Reshaping a nanobody against ribosomal protein uL23

Our target is the large ribosomal subunit protein uL23 from Mycoplasmoides gallisepticum: MQITDVLIKPILTEKTYGIMMSEPRKYTFLVNAKANKNYIKQAFKAIYGVTPIAVNTKIKKPARVRTGTQNPGYSRLEKIAIITVPFGVEVAITGEKPEPKEESSSKK

The starting nanobody, numbered sequentially along its chain, is: QVQLQESGGGLVQAGGSLRLSCAVSGITVSLYPMYWYRQAPGKQRELVAIIYILGRTEYADSAKGRFTISRDNTKNTVYLQMDNLKPEDTAVYYCNAEDLYNSYWGQGTQVTVSS

This is the structural model for those sequences.
Amino acid sequence: MQITDVLIKPILTEKTYGIMMSEPRKYTFLVNAKANKNYIKQAFKAIYGVTPIAVNTKIKKPARVRTGTQNPGYSRLEKIAIITVPFGVEVAITGEKPEPKEESSSKK
Amino acid sequence: QVQLQESGGGLVQAGGSLRLSCAVSGITVSLYPMYWYRQAPGKQRELVAIIYILGRTEYADSAKGRFTISRDNTKNTVYLQMDNLKPEDTAVYYCNAEDLYNSYWGQGTQVTVSS
Repeated sequence: MQITDVLIKPILTEKTYGIMMSEPRKYTFLVNAKANKNYIKQAFKAIYGVTPIAVNTKIKKPARVRTGTQNPGYSRLEKIAIITVPFGVEVAITGEKPEPKEESSSKK
Repeated sequence: QVQLQESGGGLVQAGGSLRLSCAVSGITVSLYPMYWYRQAPGKQRELVAIIYILGRTEYADSAKGRFTISRDNTKNTVYLQMDNLKPEDTAVYYCNAEDLYNSYWGQGTQVTVSS
């Protein structure tokens, strides 16, 4: 699992915006279900250059109806991380769209 | 296989400048934090500079204001621009990349600063 496979995308809701404005600031991400707290901490630092002071995770299962046979199932788990940064630190996580030079599709 | 190859070292007068290069293969430099370290004779290896994935940089106190880490993603290369060099900067300079499981090192390039 590469560093860039750990943090999937920021989760932006009214609630997560609220804690993003708190002190210390908290940022909420959908993360790779196989990533532990140490991997999430290391990945956040590697990407943003800020060492988190806390990482809290929870597993979120979509409430999906399973019809028929139980699958191996591990590919449908979602893990959410709430990442706390040091006091006075702000991280720019806006623009979850990666825009080095690309737009809409991978080629343009 | 991941390979890191430093170049650009040499002998330079105090106050001069050098640009070190680290050519990387086997990984994409923009997907890893990249580091420069140095080791002077008789001393432990020390961190000099970091460039994080989204471009934020950090420097050791001894390098601040004189050294600049950068990268060129099209050449898959990391640089260390060293200005206003001092004899104390004499060392072997190493490029480093880390992932969650492994640490990758180059062989080093010698920088010698004469008075």

Every structure and effect on binding described here comes from computation, not from experiment.

We begin with two replacements in the nanobody, P33S in CDR1 and Y52I in CDR2, and predicted affinity decreases sharply. In the starting design, Pro33 rests against the target's Ile3 and Ala46, while Tyr52 lies across its Lys45, Ala46 and Gly49. The variant has no reliable bound model. Giving up a rigid ring and a broad aromatic face could each be costly, and we cannot separate the two.

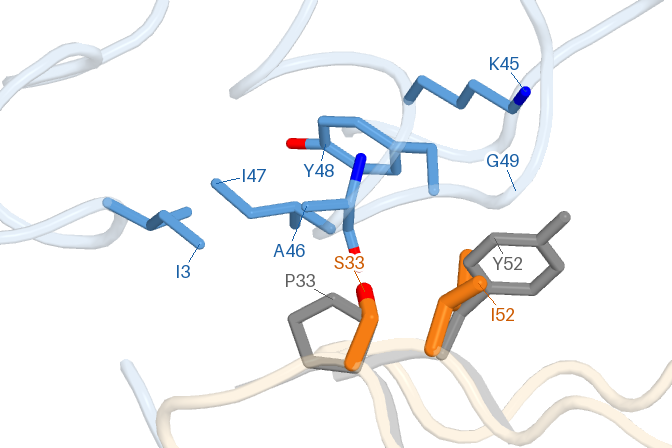
Y52I and P33S are laid onto the earlier pose near Ile3 and Lys45 to Gly49, with old side chains gray, new ones orange and target residues blue. Dashes in these pictures mark polar contacts in a single prediction; the text counts only contacts that most of the models share.

Next comes L54W in CDR2, which is predicted to be severely damaging. The nanobody's Leu54 makes a backbone-to-backbone hydrogen bond with the target's Ile47 and nestles against Ile47 and Tyr48. With tryptophan, no convincing complex emerges, perhaps because the large, flat ring cannot fit where leucine does.

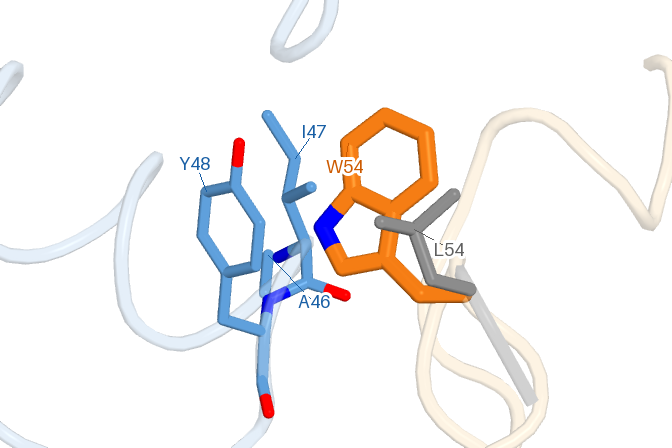
L54W is superimposed on the earlier pose beside the target's Ala46, Ile47 and Tyr48.

Pairing P33I with L54T gives a variant that greatly underperforms the starting design in silico. Its placement is uncertain, so we know only the old contacts: Pro33 with the target's Ile3 and Ala46, and Leu54 with its Ile47 and Tyr48. Both new residues branch close to the backbone, and threonine adds polarity at a hydrophobic spot; either replacement may be responsible.

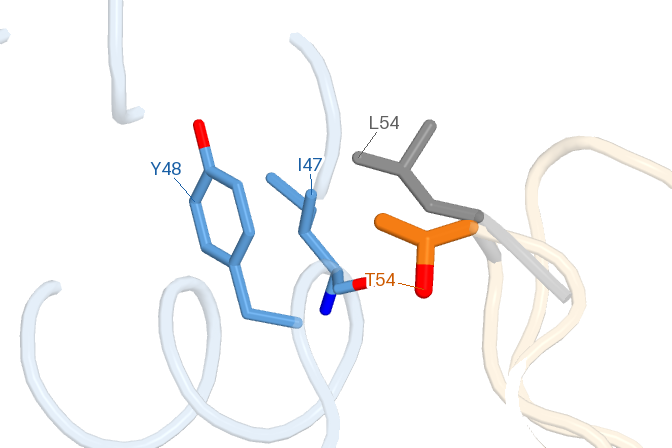
L54T is placed on the earlier pose next to the target's Ile47 and Tyr48.

With P33L alone, predicted affinity decreases. The leucine still meets the target's Ala46 but loses proline's contact with Ile3. A larger hydrophobic side chain is apparently no substitute for the compact ring that touches both.

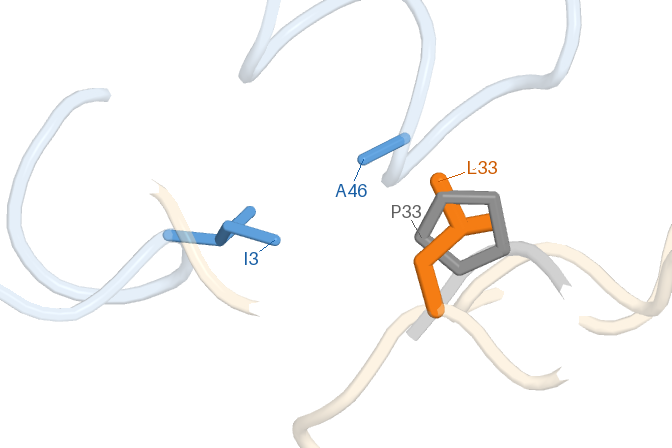
P33L is shown with the target's Ile3 and Ala46.

The CDR2 replacements Y52E and I53T together are predicted to be highly damaging. The nanobody's Ile53 normally contacts the target's Ile3, Ala46 and Ile47 and forms a backbone hydrogen bond with Ala46, right beside Tyr52. The variant cannot be positioned with confidence. A charge and a hydroxyl probably make a poor cover for this largely nonpolar surface.

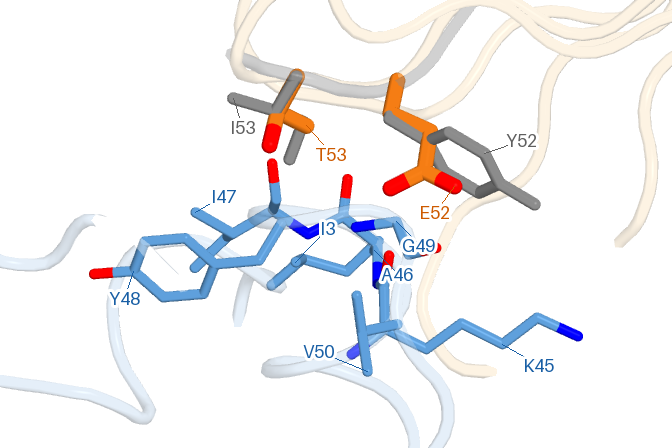
Y52E and I53T are overlaid on the earlier pose near the target's Ile3 and Lys45 to Val50.

Now we combine Y52N with L100Y in CDR3, and predicted affinity decreases steeply. The nanobody's Leu100 ordinarily sits against the target's Ile3, Tyr39 and Gln42. Tyrosine may crowd that space, while asparagine offers little of Tyr52's surface. With no dependable model, both explanations remain open.

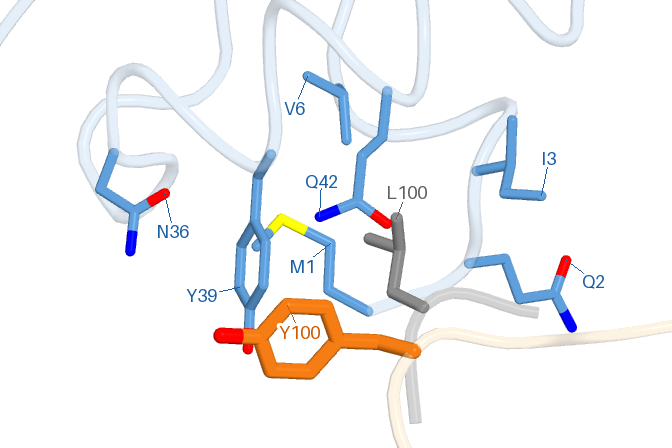
L100Y is set on the earlier pose among target residues including Ile3, Tyr39 and Gln42.

L54F underperforms the starting design in silico by a wide margin. Leucine's contacts with the target's Ile47 and Tyr48 give way to no trustworthy arrangement. Phenylalanine is thoroughly hydrophobic, so, taken with tryptophan, this suggests that shape matters here as well as greasiness.

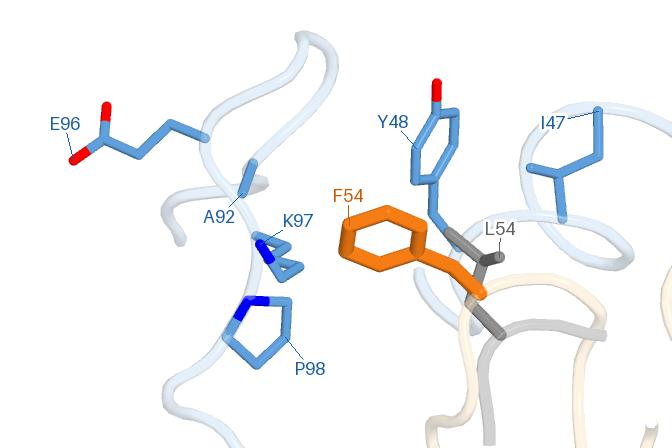
L54F appears with target residues including Ile47, Tyr48 and Pro98.

Turning to CDR1, V29I with L31N is predicted to be advantageous. The nanobody's residue 29 has no lasting contact with the target either way, and Asn31 touches the target's Thr4 just as Leu31 does. Asparagine may suit that polar neighbor, or isoleucine may support the loop, but we cannot assign the credit. We keep both, and this variant becomes the current lead.

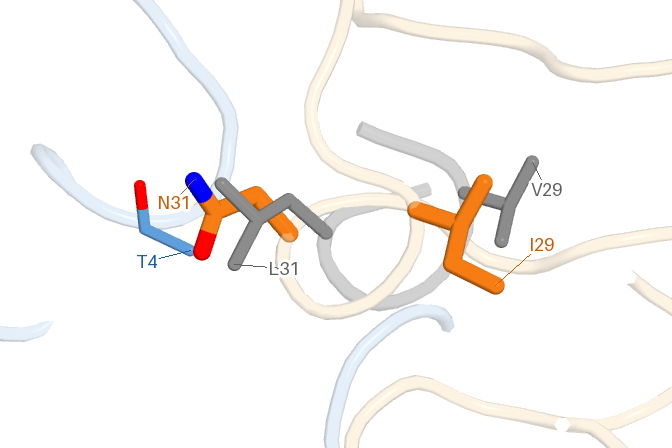
L31N and V29I are shown with the target's Thr4.

On that background we make T57L in CDR2, and predicted affinity increases. Neither threonine nor leucine consistently touches the target, so contacts do not explain the gain; an indirect effect on the loop is possible. Leu57 joins the current lead.

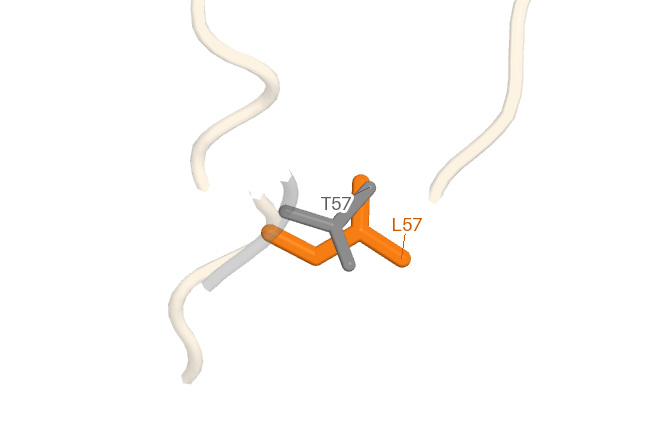
T57L is shown with no target residue close enough to be drawn.

D99F, in CDR3, underperforms the current lead in silico. The nanobody's Asp99 only grazes the target's Ile3, whereas phenylalanine reaches Gln2, Ile3, Val6, Gln42, Ala43 and Ala46. But the nanobody shifts, pulling its Asn31 off Thr4 and its Leu100 off Ile3. The ring seems to win its contacts at the expense of the existing fit.

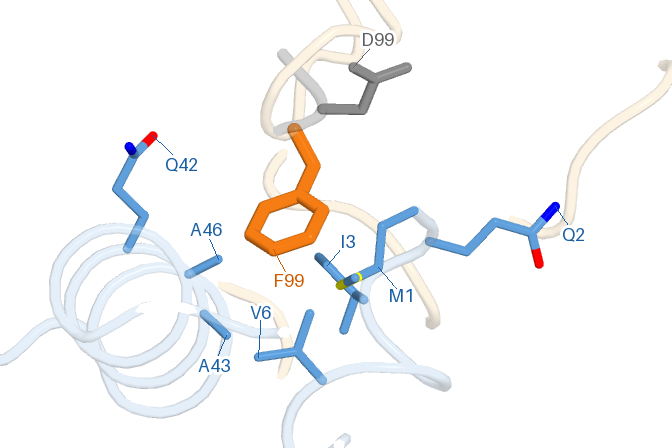
D99F is shown among target residues including Ile3, Val6, Gln42 and Ala46.

I53Q together with Y101W in CDR3 is predicted to be very damaging. In the current lead, Ile53 lies on the target's Ala46 and Ile47, and Tyr101 leans on its Met1 and Tyr39. No credible complex is found for the variant. Polarity at the first site or extra bulk at the second could be the cause.

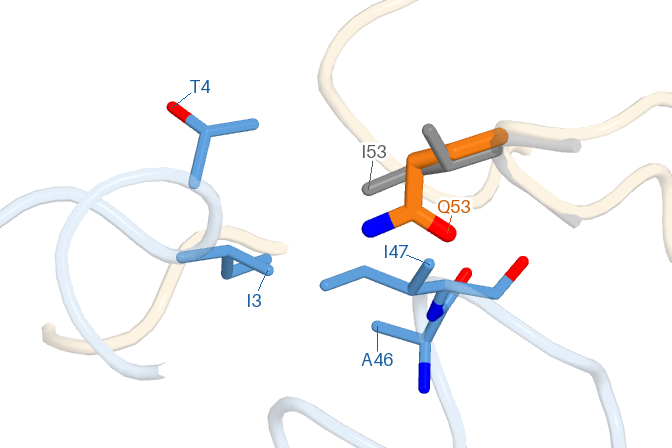
I53Q is laid onto the earlier pose near the target's Ile3, Thr4, Ala46 and Ile47.

Y101Q outperforms the current lead in silico. Tyrosine's packing against the target's Met1 and Tyr39 is exchanged for a hydrogen bond from glutamine to Tyr39. The nanobody also moves, and its Arg56 loses a hydrogen bond to the backbone of the target's Tyr48. The new polar pairing plausibly helps outweigh those losses. Gln101 is carried forward.

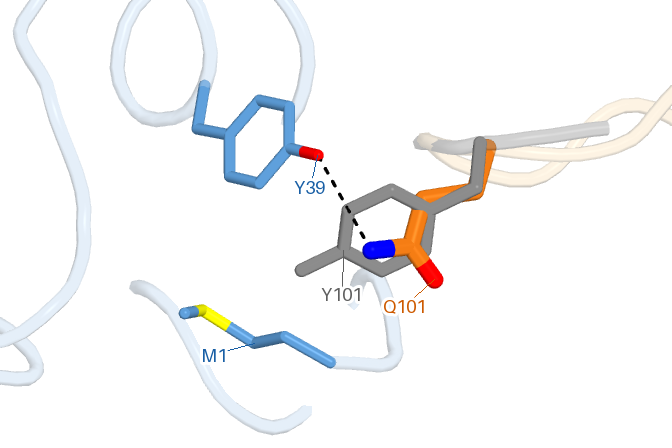
Y101Q is shown beside the target's Met1 and Tyr39.

Back in CDR1, P33N makes predicted affinity decrease dramatically. Proline's contacts with the target's Ile3 and Ala46 have no reliable counterpart, because the variant's position is unresolved. Asparagine brings polarity to two nonpolar partners and releases the backbone constraint, and both may hurt.

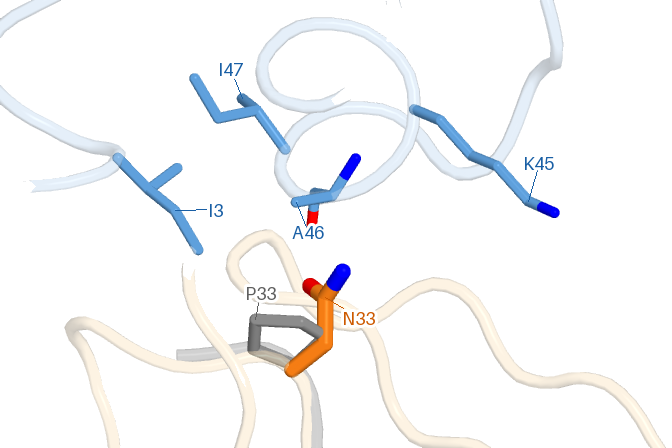
P33N is superimposed on the earlier pose near the target's Ile3, Lys45, Ala46 and Ile47.

The pair N31Y and I53L is predicted to be damaging. Tyr31 still touches the target's Thr4, and Leu53 preserves both the backbone bond to Ala46 and the packing on Ala46 and Ile47. With the same partners throughout, the contacts explain little, and we cannot say which replacement costs more.

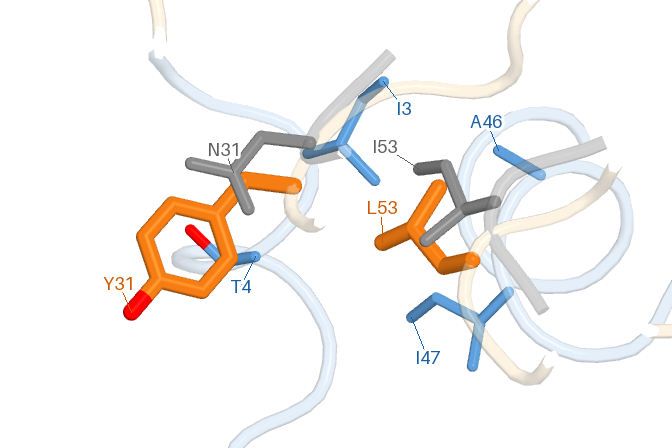
I53L and N31Y are shown with the target's Ile3, Thr4, Ala46 and Ile47.

When we make I53V by itself, predicted affinity decreases. Valine keeps the backbone hydrogen bond to the target's Ala46 and still touches Ala46 and Ile47. Being one carbon smaller than isoleucine, it presumably fills the same space less completely.

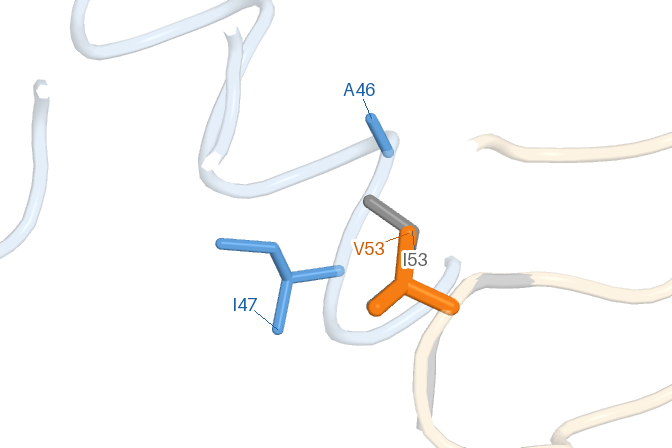
I53V is shown by the target's Ala46 and Ile47, with the old binder laid onto the new pose.

R56Y, in CDR2, underperforms the current lead in silico. Arginine lies against the target's Gly49, while tyrosine meets its Tyr48 and Glu99 instead. The complex rearranges, and the nanobody's Leu100 picks up the target's Met1. These new contacts apparently do not make up for the altered seating or the loss of a flexible, positive side chain.

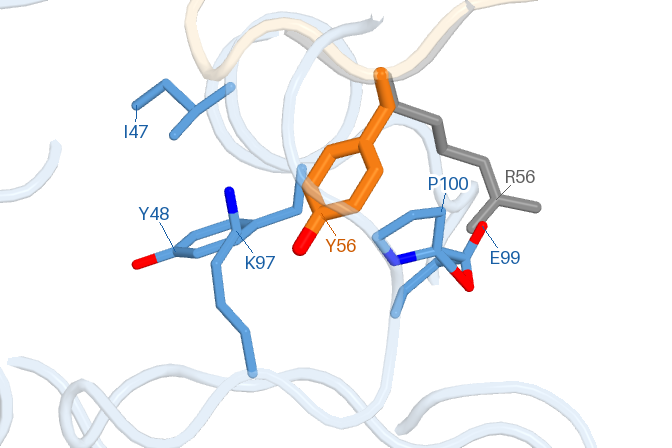
R56Y is shown near target residues including Tyr48 and Glu99, with the old binder laid onto the new pose.

P33I, this time alone, is predicted to be strongly damaging. Like leucine, isoleucine keeps the target's Ala46 and loses Ile3. The effect also reaches CDR3, where Gln101 trades its hydrogen bond with the target's Tyr39 for one with the backbone of Met1. Proline may therefore help position more than its own loop.

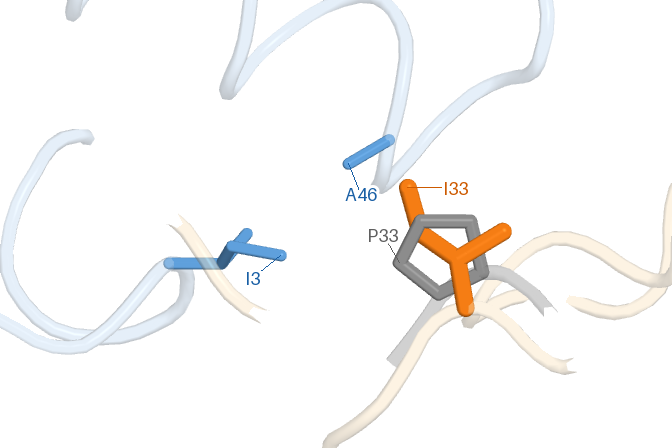
P33I is shown with the target's Ile3 and Ala46.

With L54Y and Q101L, predicted affinity decreases substantially. Tyr54 retains the backbone bond to the target's Ile47 and the packing on Ile47 and Tyr48, and adds Pro98. Leu101 touches the target's Tyr39 but cannot supply glutamine's hydrogen bond, and the nanobody shifts. The result fits the trouble with rings at 54, though the missing bond could matter too.

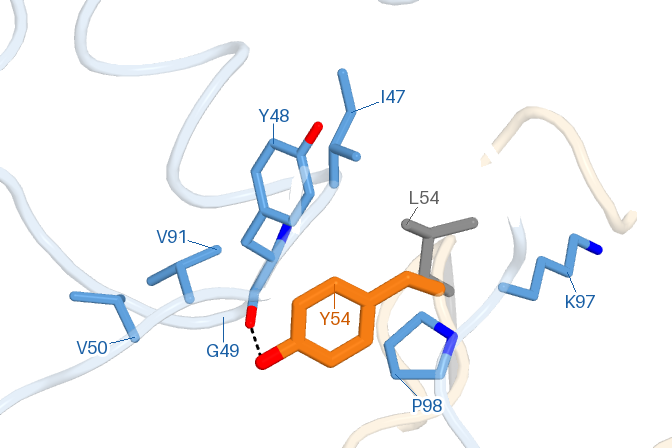
L54Y is shown among target residues including Ile47, Tyr48 and Pro98.

Combining N31P with I53N yields a variant that underperforms the current lead heavily in silico. Asn31 had the target's Thr4 as its partner, and Ile53 had Ala46 and Ile47; now no bound arrangement can be trusted. Proline could distort CDR1, and asparagine is an unlikely match for that hydrophobic patch.

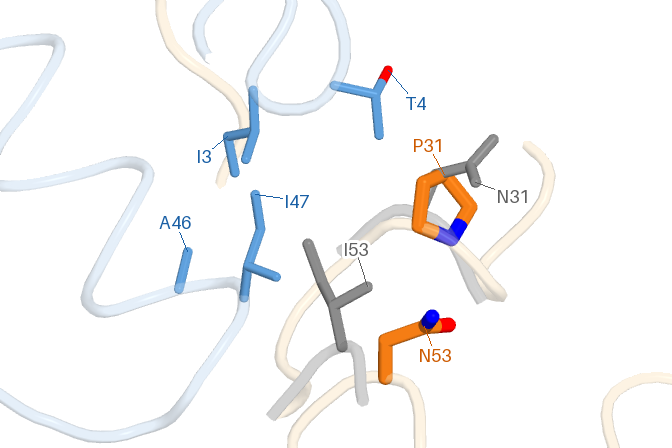
I53N and N31P are overlaid on the earlier pose near the target's Ile3, Thr4, Ala46 and Ile47.

The best design overall carries V29I, L31N, T57L and Y101Q. It far outperforms the starting nanobody in silico, and its interface is modelled with confidence. Its sequence is: QVQLQESGGGLVQAGGSLRLSCAVSGITISNYPMYWYRQAPGKQRELVAIIYILGRLEYADSAKGRFTISRDNTKNTVYLQMDNLKPEDTAVYYCNAEDLQNSYWGQGTQVTVSS

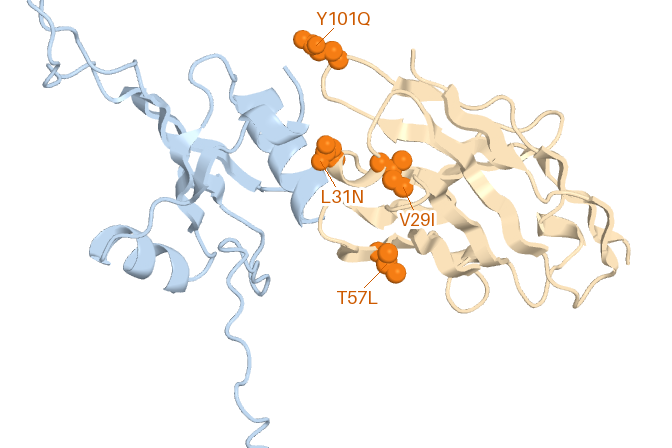
The final complex has the target in pale blue, the binder in pale orange and side chains that differ from the start as orange spheres.

So what does this target want? The predictions favor a close, largely hydrophobic fit to its helical residues Ile3, Ala46, Ile47 and Tyr48. On the nanobody, that means proline at 33, touching both Ile3 and Ala46, and isoleucine at 53 and leucine at 54, packing on the helix while their backbones hydrogen bond to Ala46 and Ile47. Tyr52 covers the target's Lys45, Ala46 and Gly49, and Leu100 meets its Ile3, Tyr39 and Gln42. Both look worth keeping, although they were only changed alongside other residues.

Around that core, the predictions favor glutamine at the nanobody's 101 to hydrogen bond with the target's Tyr39, arginine at 56 beside Gly49, and a modest aspartate at 99 beside Ile3. They also favor Asn31, next to the target's Thr4, as a pair with Ile29, and Leu57, whose benefit has no direct contact behind it.

They argue against replacing Pro33, shrinking Ile53, or putting aromatic rings at 54, 56 or 99. Polar residues at 52 and 53 also look risky, on the evidence of paired replacements. For this surface, a side chain that preserves the fit appears to be worth more than one that simply reaches more of the target.